Side-chain substitutions in a minibinder against orotate phosphoribosyltransferase

A phenylalanine on a strand of Saccharolobus solfataricus orotate phosphoribosyltransferase marks this site, with a tyrosine and an arginine nearby. The binder is an 85-residue miniprotein. All complex structures here are predictions, and effects on binding are computed from them, not measured.

Target: MNFAEVLLERKLLLIGSFVLTSGKVSPYYLDLRPLPNYPEFYDIVNQAIKKAKDIPHDIIVGIATGGVPLSAFIACNLKEPMGYIRIEKKGHGTNRTLELDVKGKRVLLVDDVATTGVSIEKATLEILNGGGKVSDALVIIDRQEGASQRLEKLGVKLHSLFKISEILDELLKSDKLKDNEKKSILDYLVKNVEK

Starting binder: MNIDELVLAVAKWLQKNLYPGESIEVLLKLEEEKDGIKIYYVIVDKGDSVDEYTLVYDEDDDEAYLGPYPYKSLNDDFIKVDLNQ

A model of the two together, with the target as the first chain:
């Protein structure tokens, strides 16, 4: 079973016409926070470890909460120090993790999903304020909603194991979707990937 | 009320009554429609987790009821949503 099919089976990816408070309609809802509940998470961990080995860093820092399990498994495998940052609505994530020592260290930031990149941006700025450096972030899925471009302005390269377009393309090849769902996904990919 | 108005009214009611002081995002998905009654799947994303509900919306009376997901029937576990707040 490929990852796109795992996402459907484990209900981490829901397909349908989701109407948001903005009035926008999305053909999917994606939530990776439950992914560590399932054995398929270890395949993701293995892929992330391979990527992390090729990215220069001194310490791995997970963005809470979705990024913390992956960060811990990477750090454990590589025998490297780790920490985490909680980004809260009050904007005091690092105050809650005051024991994080990044001074003079190159940080690899890790999260489960990148959307607009705001959480990774905030974490980057807190690391810089603490005397550290961020050149790279790693996520499981890049939703391709502007995170890479936002982070590039900070000198941060976004790495992903998957892009949402790749996941949706794989579902279009499957027999798991209704015809109207396939049409909605195709329309979404044309509007959002090519723009 | 149309879907754009409904999602905003439900989100406002949820924020005030069930999620005071929390940062939430509300999503509606129509699952069933019969005789002017619409059954919506409701996702409330709290940042760290989600809560799931059923919204039963009566178009004719502009009345909404929130209860457990998945939907089985309108029963005492459902509470009225004030759409005019």
């Amino acid at each position: 079973m490929n990852f796109a099919e795992v996402l459907l089976e484990r209900k981490l990816l829901l397909i349908g016409s989701f109407v948001l408070t903005s009035g926008k309609v999305s053909p999917y809802y994606l939530d990776l926070r439950p992914l560590p509940n399932y054995p398929e998470f270890y395949d993701i961990v293995n892929q992330a470890i391979k990527k992390a080995k090729d990215i220069p860093h001194d310490i791995i820092v997970g963005i809470a909460t979705g990024g913390v399990p992956l960060s811990a498994f990477i750090a454990c495998n590589l025998k490297e120090p780790m920490g985490y940052i909680r980004i809260e609505k009050k904007g005091h994530g690092t105050n809650r993790t005051l024991e994080l020592d990044v001074k003079g260290k190159r940080v690899l930031l890790v999260d489960d999903v990148a959307t607009t990149g705001v959480s990774i941006e905030k974490a980057t700025l807190e690391i810089l304020n603490g005397g550290g450096k961020v050149s790279d972030a790693l996520v499981i899925i890049d939703r391709q909603e502007g995170a890479s471009q936002r982070l590039e302005k900070l000198g941060v390269k976004l790495h992903s194991l998957f892009k949402i377009s790749e996941i949706l393309d794989e579902l279009l090849k499957s027999d798991k979707l209704k015809d109207n769902e396939k049409k909605s996904i195709l329309d979404y990919l044309v509007k959002n990937v090519e723009k | 009320m149309n879907i754009d108005e409904l999602v905003l009214a439900v989100a406002k009611w949820l924020q005030k009554n069930l999620y005071p002081g929390e940062s939430i995002e509300v999503l509606l998905k129509l699952e069933e429609e019969k005789d002017g009654i619409k059954i919506y799947y409701v996702i409330v994303d709290k940042g760290d987790s989600v809560d799931e509900y059923t919204l039963v919306y009566d178009e004719d009376d502009d009345e909404a009821y929130l209860g457990p997901y998945p939907y089985k029937s309108l029963n005492d576990d459902f509470i009225k949503v004030d759409l005019n707040q």

Initially, Ile3, Val7 and Leu8 of the binder's first helix lie along target residues Val19 to Thr21. Binder strand residues Leu27, Lys29, Tyr41 and Ile43 gather around target Phe18, while binder Asp45 engages target Tyr29 and Arg33. Each round modifies the incumbent, the best design so far.

1. Asp48Glu+Val50Pro changes a loop aspartate that grazes target Arg33 and a third-strand valine that grazes target Tyr29, Asp31 and Arg33. For this variant, the predicted strength of binding stays about level, and the starting design remains the incumbent. The backbone of binder Glu48 hydrogen-bonds to target Arg33, while the proline is as peripheral as the valine.

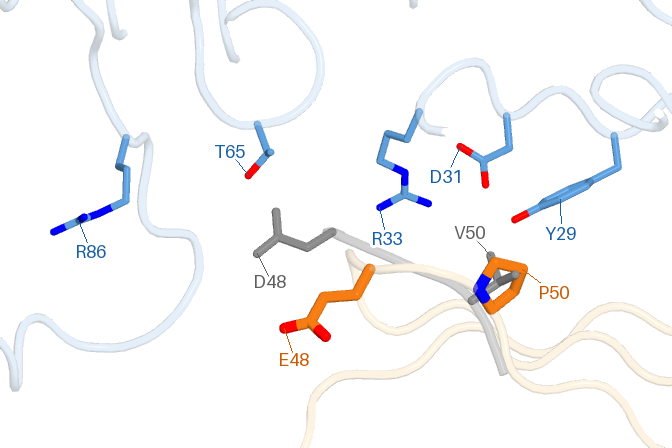
Asp48Glu+Val50Pro, with old side chains in gray, new ones in orange, and target residues including Tyr29, Asp31 and Arg33 in blue. Each close-up shows one of several predicted models, with close polar atoms joined by dashes; the text goes by what most predictions agree on, which may be fewer bonds.

2. Asp48Glu alone lengthens the loop side chain beside target Arg33. It is likely an improvement and is carried forward. The glutamate only brushes target Arg33 and Arg86, but the binder repositions: its Ile3 and Asp4 meet target Ser17, and Asp4 also meets target Val25, while some strand packing on target Phe18 and Leu20 disappears. The gain may come from this repositioning, and the proline apparently cancels it in round 1.

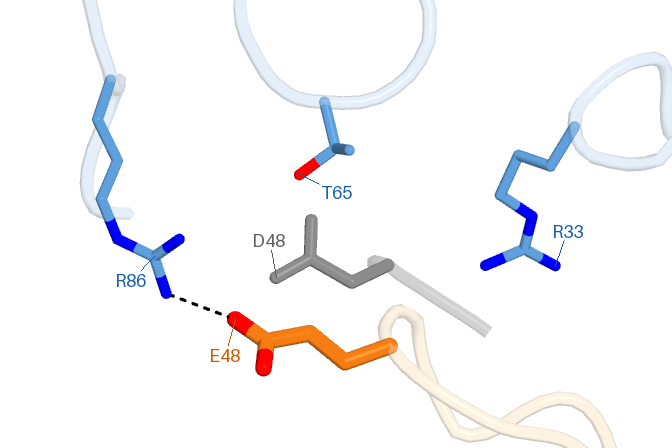
Asp48Glu with target Arg33, Thr65 and Arg86.

3. Leu8Asn+Asp45Thr replaces a helix leucine resting on target Val19 and Val25, and the second-strand aspartate that hydrogen-bonds to target Tyr29 and pairs with Arg33. Once both are introduced, the design becomes a far weaker binder in the prediction, and neither is kept. The asparagine bonds to the backbone of target Thr21, the threonine hardly reaches target Tyr29, and the helix loses contacts with target Ser17. Lost hydrophobic packing, the lost salt bridge or both could be responsible.

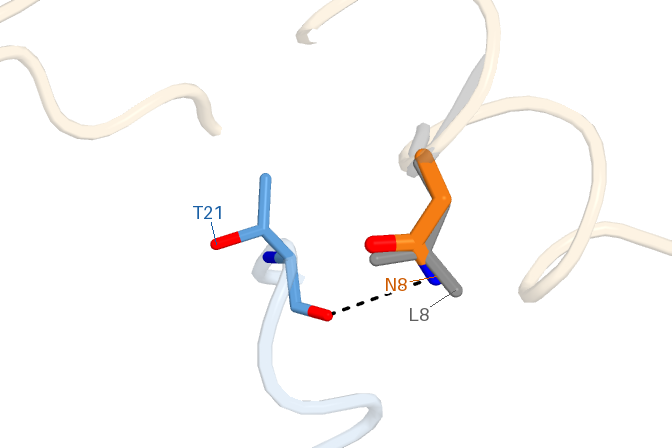
Leu8Asn near target Thr21, with the old binder laid onto the new pose.

4. Ile3Gln+Val7Glu puts polar side chains on the helix, where both old residues touch target Ser17 and the valine also covers target Val19 and Val25. Predicted binding strength shrinks sharply, and the incumbent stands. The variant cannot be placed reliably, so its contacts are unknown. A charge facing the target's valines is a plausible cost, but the substitutions are not tested separately.

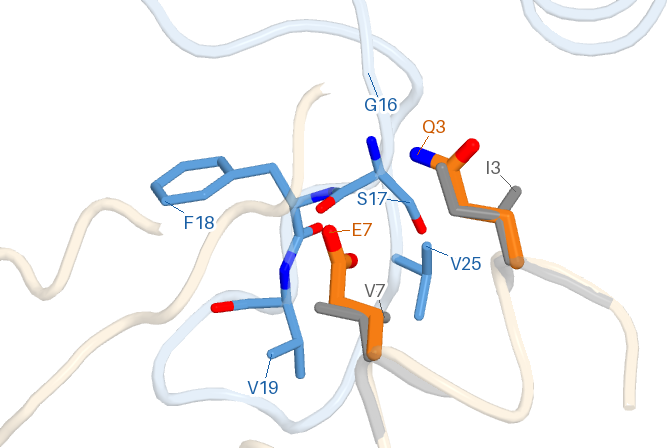
Ile3Gln+Val7Glu laid onto the earlier design's pose, with target Gly16 through Val19 and Val25.

5. Ala11Lys extends a helix residue that just reaches target Val19. It is likely a setback and is dropped. The lysine lies against target Thr21, and the helix moves toward target Val19, Leu20 and Thr21, giving up the contacts gained in round 2. The long side chain seems hard to accommodate in the incumbent's pose.

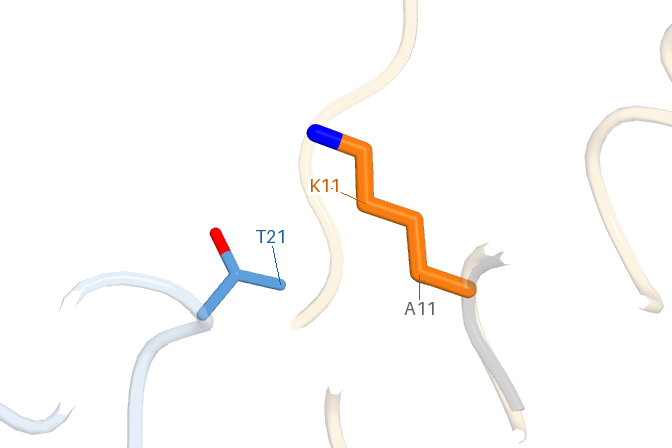
Ala11Lys beside target Thr21, with the old binder superimposed on the new pose.

6. Val7Leu enlarges the helix residue seated against target Ser17, Val19 and Val25. With it, the design becomes a weaker predicted binder, so valine stays. The leucine sits instead on target Val19, Leu20 and Thr21, and binder Asp4 loses its hydrogen bond to target Ser17. Even modest extra bulk here appears to displace the helix.

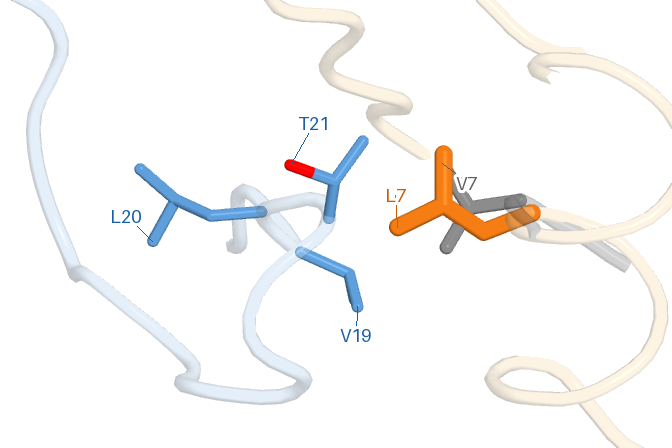
Val7Leu with target Val19, Leu20 and Thr21, the old binder overlaid on the new pose.

7. Ile24Phe places a ring at a loop position that skims target Thr21. For this variant, computed binding strength shrinks, and the incumbent holds. The phenylalanine finds no lasting partner, yet the helix again trades contacts at target Ser17 for ones at Val19 and Thr21. Local contacts do not explain the move.

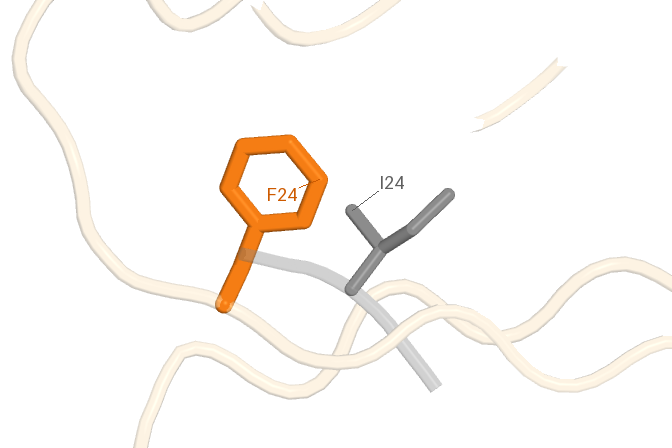
Ile24Phe, with no target residue close enough to draw.

8. Ile43Val trims a second-strand residue that leans on target Tyr29. It is likely an improvement and joins Asp48Glu in the incumbent. The valine leans on the same tyrosine, so the contacts leave the gain unexplained.

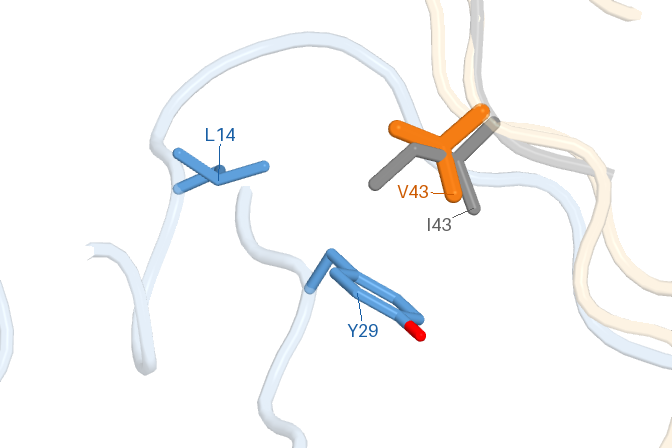
Ile43Val with target Leu14 and Tyr29.

9. Val7Ser+Lys29His changes the helix valine on target Ser17, Val19 and Val25, and a first-strand lysine that touches target Leu14, bonds to the Ile15 backbone and pairs with Glu181. Once both are introduced, the design becomes a far tighter predicted binder and the new incumbent. The serine hydrogen-bonds to target Ser17, and the histidine keeps the lysine's contacts except the salt bridge. Binder Ile3 now reaches target Gly16, binder Ala11 meets target Val19, and binder Glu31 pairs with target Lys11. A small polar residue may let the helix settle closer, though the credit belongs to the pair.

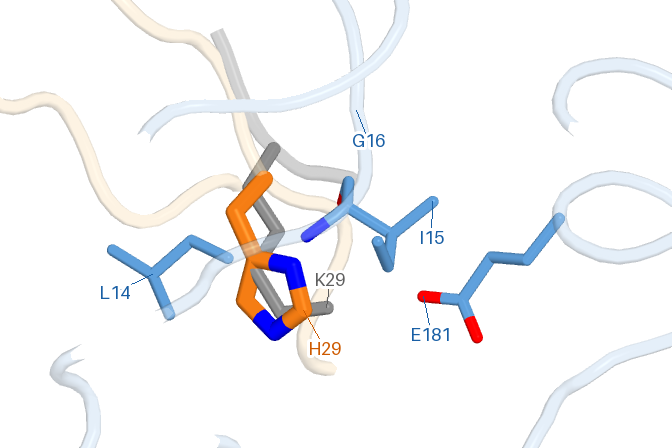
Lys29His with target Leu14, Ile15, Gly16 and Glu181.

10. Leu30Tyr+Asp45Val alters a first-strand leucine whose backbone bonds to target Lys178, and the aspartate engaging target Tyr29 and Arg33 near Asp31. Modelled binding strength falls, and the pair is discarded. The tyrosine rests on target Lys178 and the valine on target Phe18 and Tyr29, but target Arg33 loses its salt bridge and its bond to binder Gly47, and the pairing with target Lys11 breaks. As in round 3, removing the aspartate is a plausible cause, though it is not isolated.

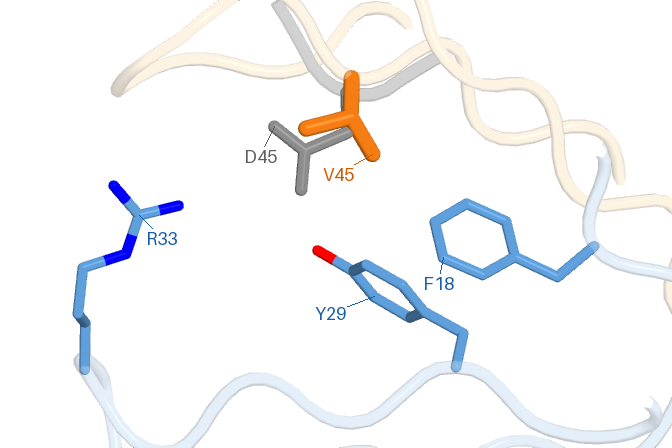
Asp45Val with target Phe18, Tyr29 and Arg33.

11. Leu8Ile moves the branch point of the helix side chain covering target Val19 and Val25. It is likely a wash, and leucine is retained. The isoleucine keeps only target Val25, suggesting some tolerance in hydrophobic shape here.

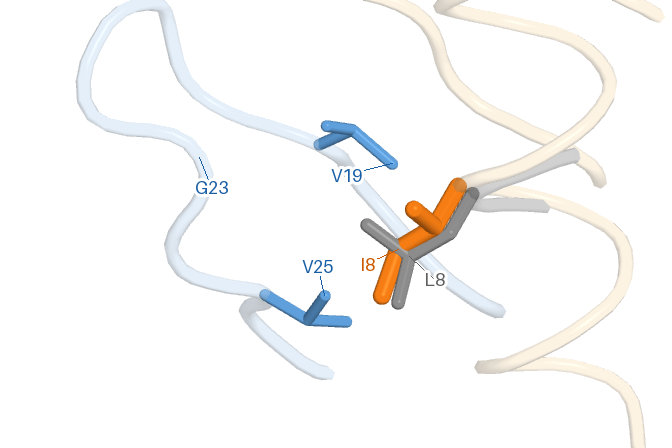
Leu8Ile with target Val19, Gly23 and Val25.

12. Leu27Phe enlarges a first-strand residue nestled among target Leu14, Gly16, Phe18 and Tyr29. With the ring introduced, the design is expected to bind more weakly and is set aside. The phenylalanine additionally touches target Ile15, Ser17 and Tyr28, but binder His29 leaves target Leu14 and binder Glu31 parts from target Lys11. The extra bulk probably disturbs its neighbours' fit.

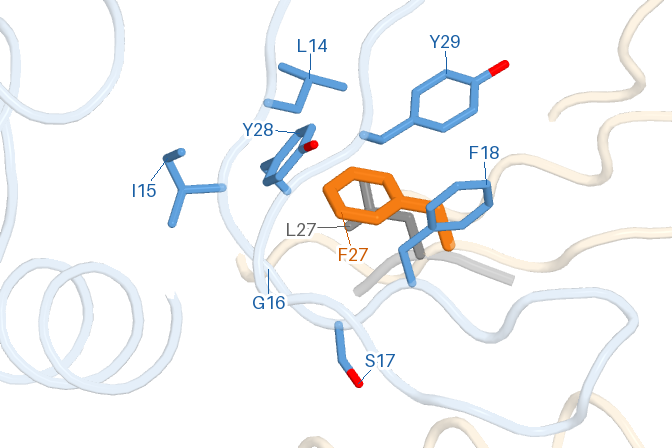
Leu27Phe among target Leu14 through Phe18, Tyr28 and Tyr29.

13. Asp4Leu replaces the helix aspartate that hydrogen-bonds to target Ser17. For this variant, predicted binding strength declines, so aspartate stays. The leucine reaches target Val25, while binder Ile3 comes off target Gly16 and the salt bridge to target Lys11 is lost. Hydrophobic contact seems a poor exchange for this hydrogen bond.

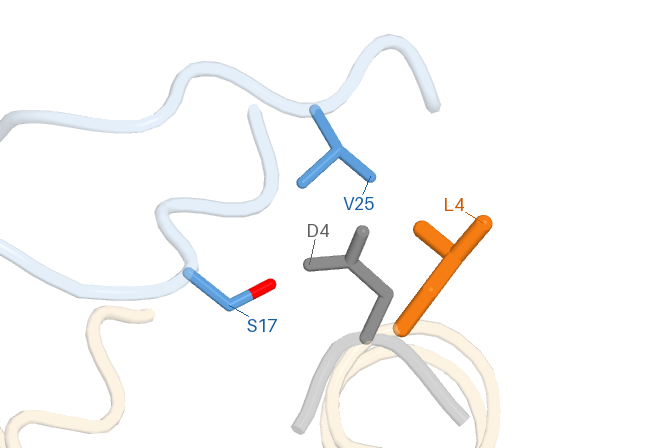
Asp4Leu with target Ser17 and Val25.

14. His29Ser shortens the strand residue that touches target Leu14 and bonds to the Ile15 backbone. It likely makes little difference, and histidine remains. The serine keeps only the hydrogen bond, which suggests that the ring's packing is dispensable.

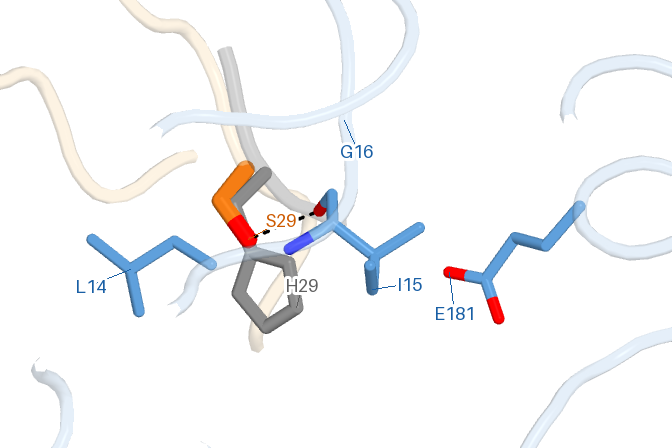
His29Ser with target Leu14, Ile15, Gly16 and Glu181.

15. Ser7Val+Gly47Glu changes the helix serine bonded to target Ser17 and a loop glycine whose backbone bonds to target Arg33. Once both are introduced, the design becomes a weaker predicted binder, and the incumbent stands. The glutamate keeps the backbone bond and touches target Lys89. The valine covers target Ser17, Val19 and Val25 without the hydrogen bond, and binder Ala11 lifts off target Val19. This fits a preference for serine, although the loop substitution may contribute.

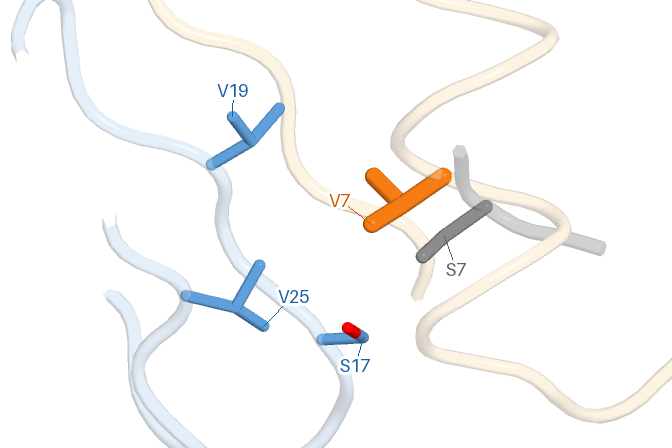
Ser7Val with target Ser17, Val19 and Val25.

The best design overall comes from round 9 and carries Val7Ser+Lys29His+Ile43Val+Asp48Glu. Its interface is confidently modelled, and it is predicted to bind far better than the starting design.

Final binder: MNIDELSLAVAKWLQKNLYPGESIEVLLHLEEEKDGIKIYYVVVDKGESVDEYTLVYDEDDDEAYLGPYPYKSLNDDFIKVDLNQ

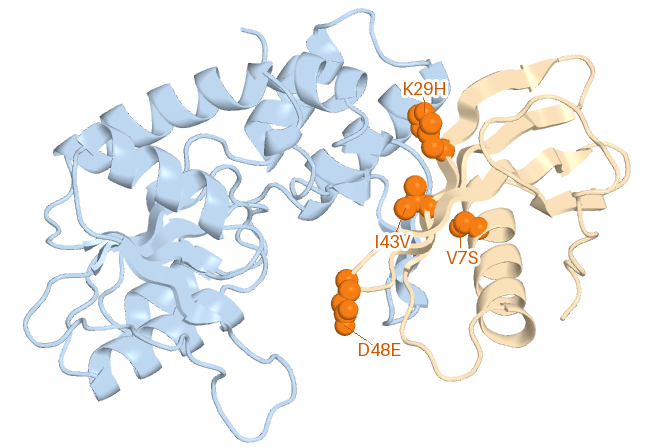
The whole final complex, with the target pale blue, the binder pale orange and side chains that differ from the start as orange spheres.

The predictions favor a binder that pairs a strand with the target's, with backbone bonds from binder Val26 and Leu28 to target Val19 and Ser17. On that strand, position 27 prefers leucine to phenylalanine, position 29 accepts histidine or serine bonding to the target's Ile15 backbone, and Glu31 pairs with target Lys11. On the binder's second strand, valine suits position 43 against target Tyr29, and Asp45 links to target Tyr29 and Arg33.

On the binder's helix, the predictions favor Asp4 and Ser7 hydrogen-bonding to target Ser17, with Ile3 alongside. Leucine or isoleucine suits position 8 against target Val25, and a small alanine suits position 11 against target Val19. The evidence for binder Ile3, Ser7 and Asp45 comes only from paired substitutions. The changes to avoid are added bulk at binder positions 7, 11, 24 and 27, and removal of the polar partners of target Ser17 and Arg33, even when new hydrophobic contacts appear in exchange.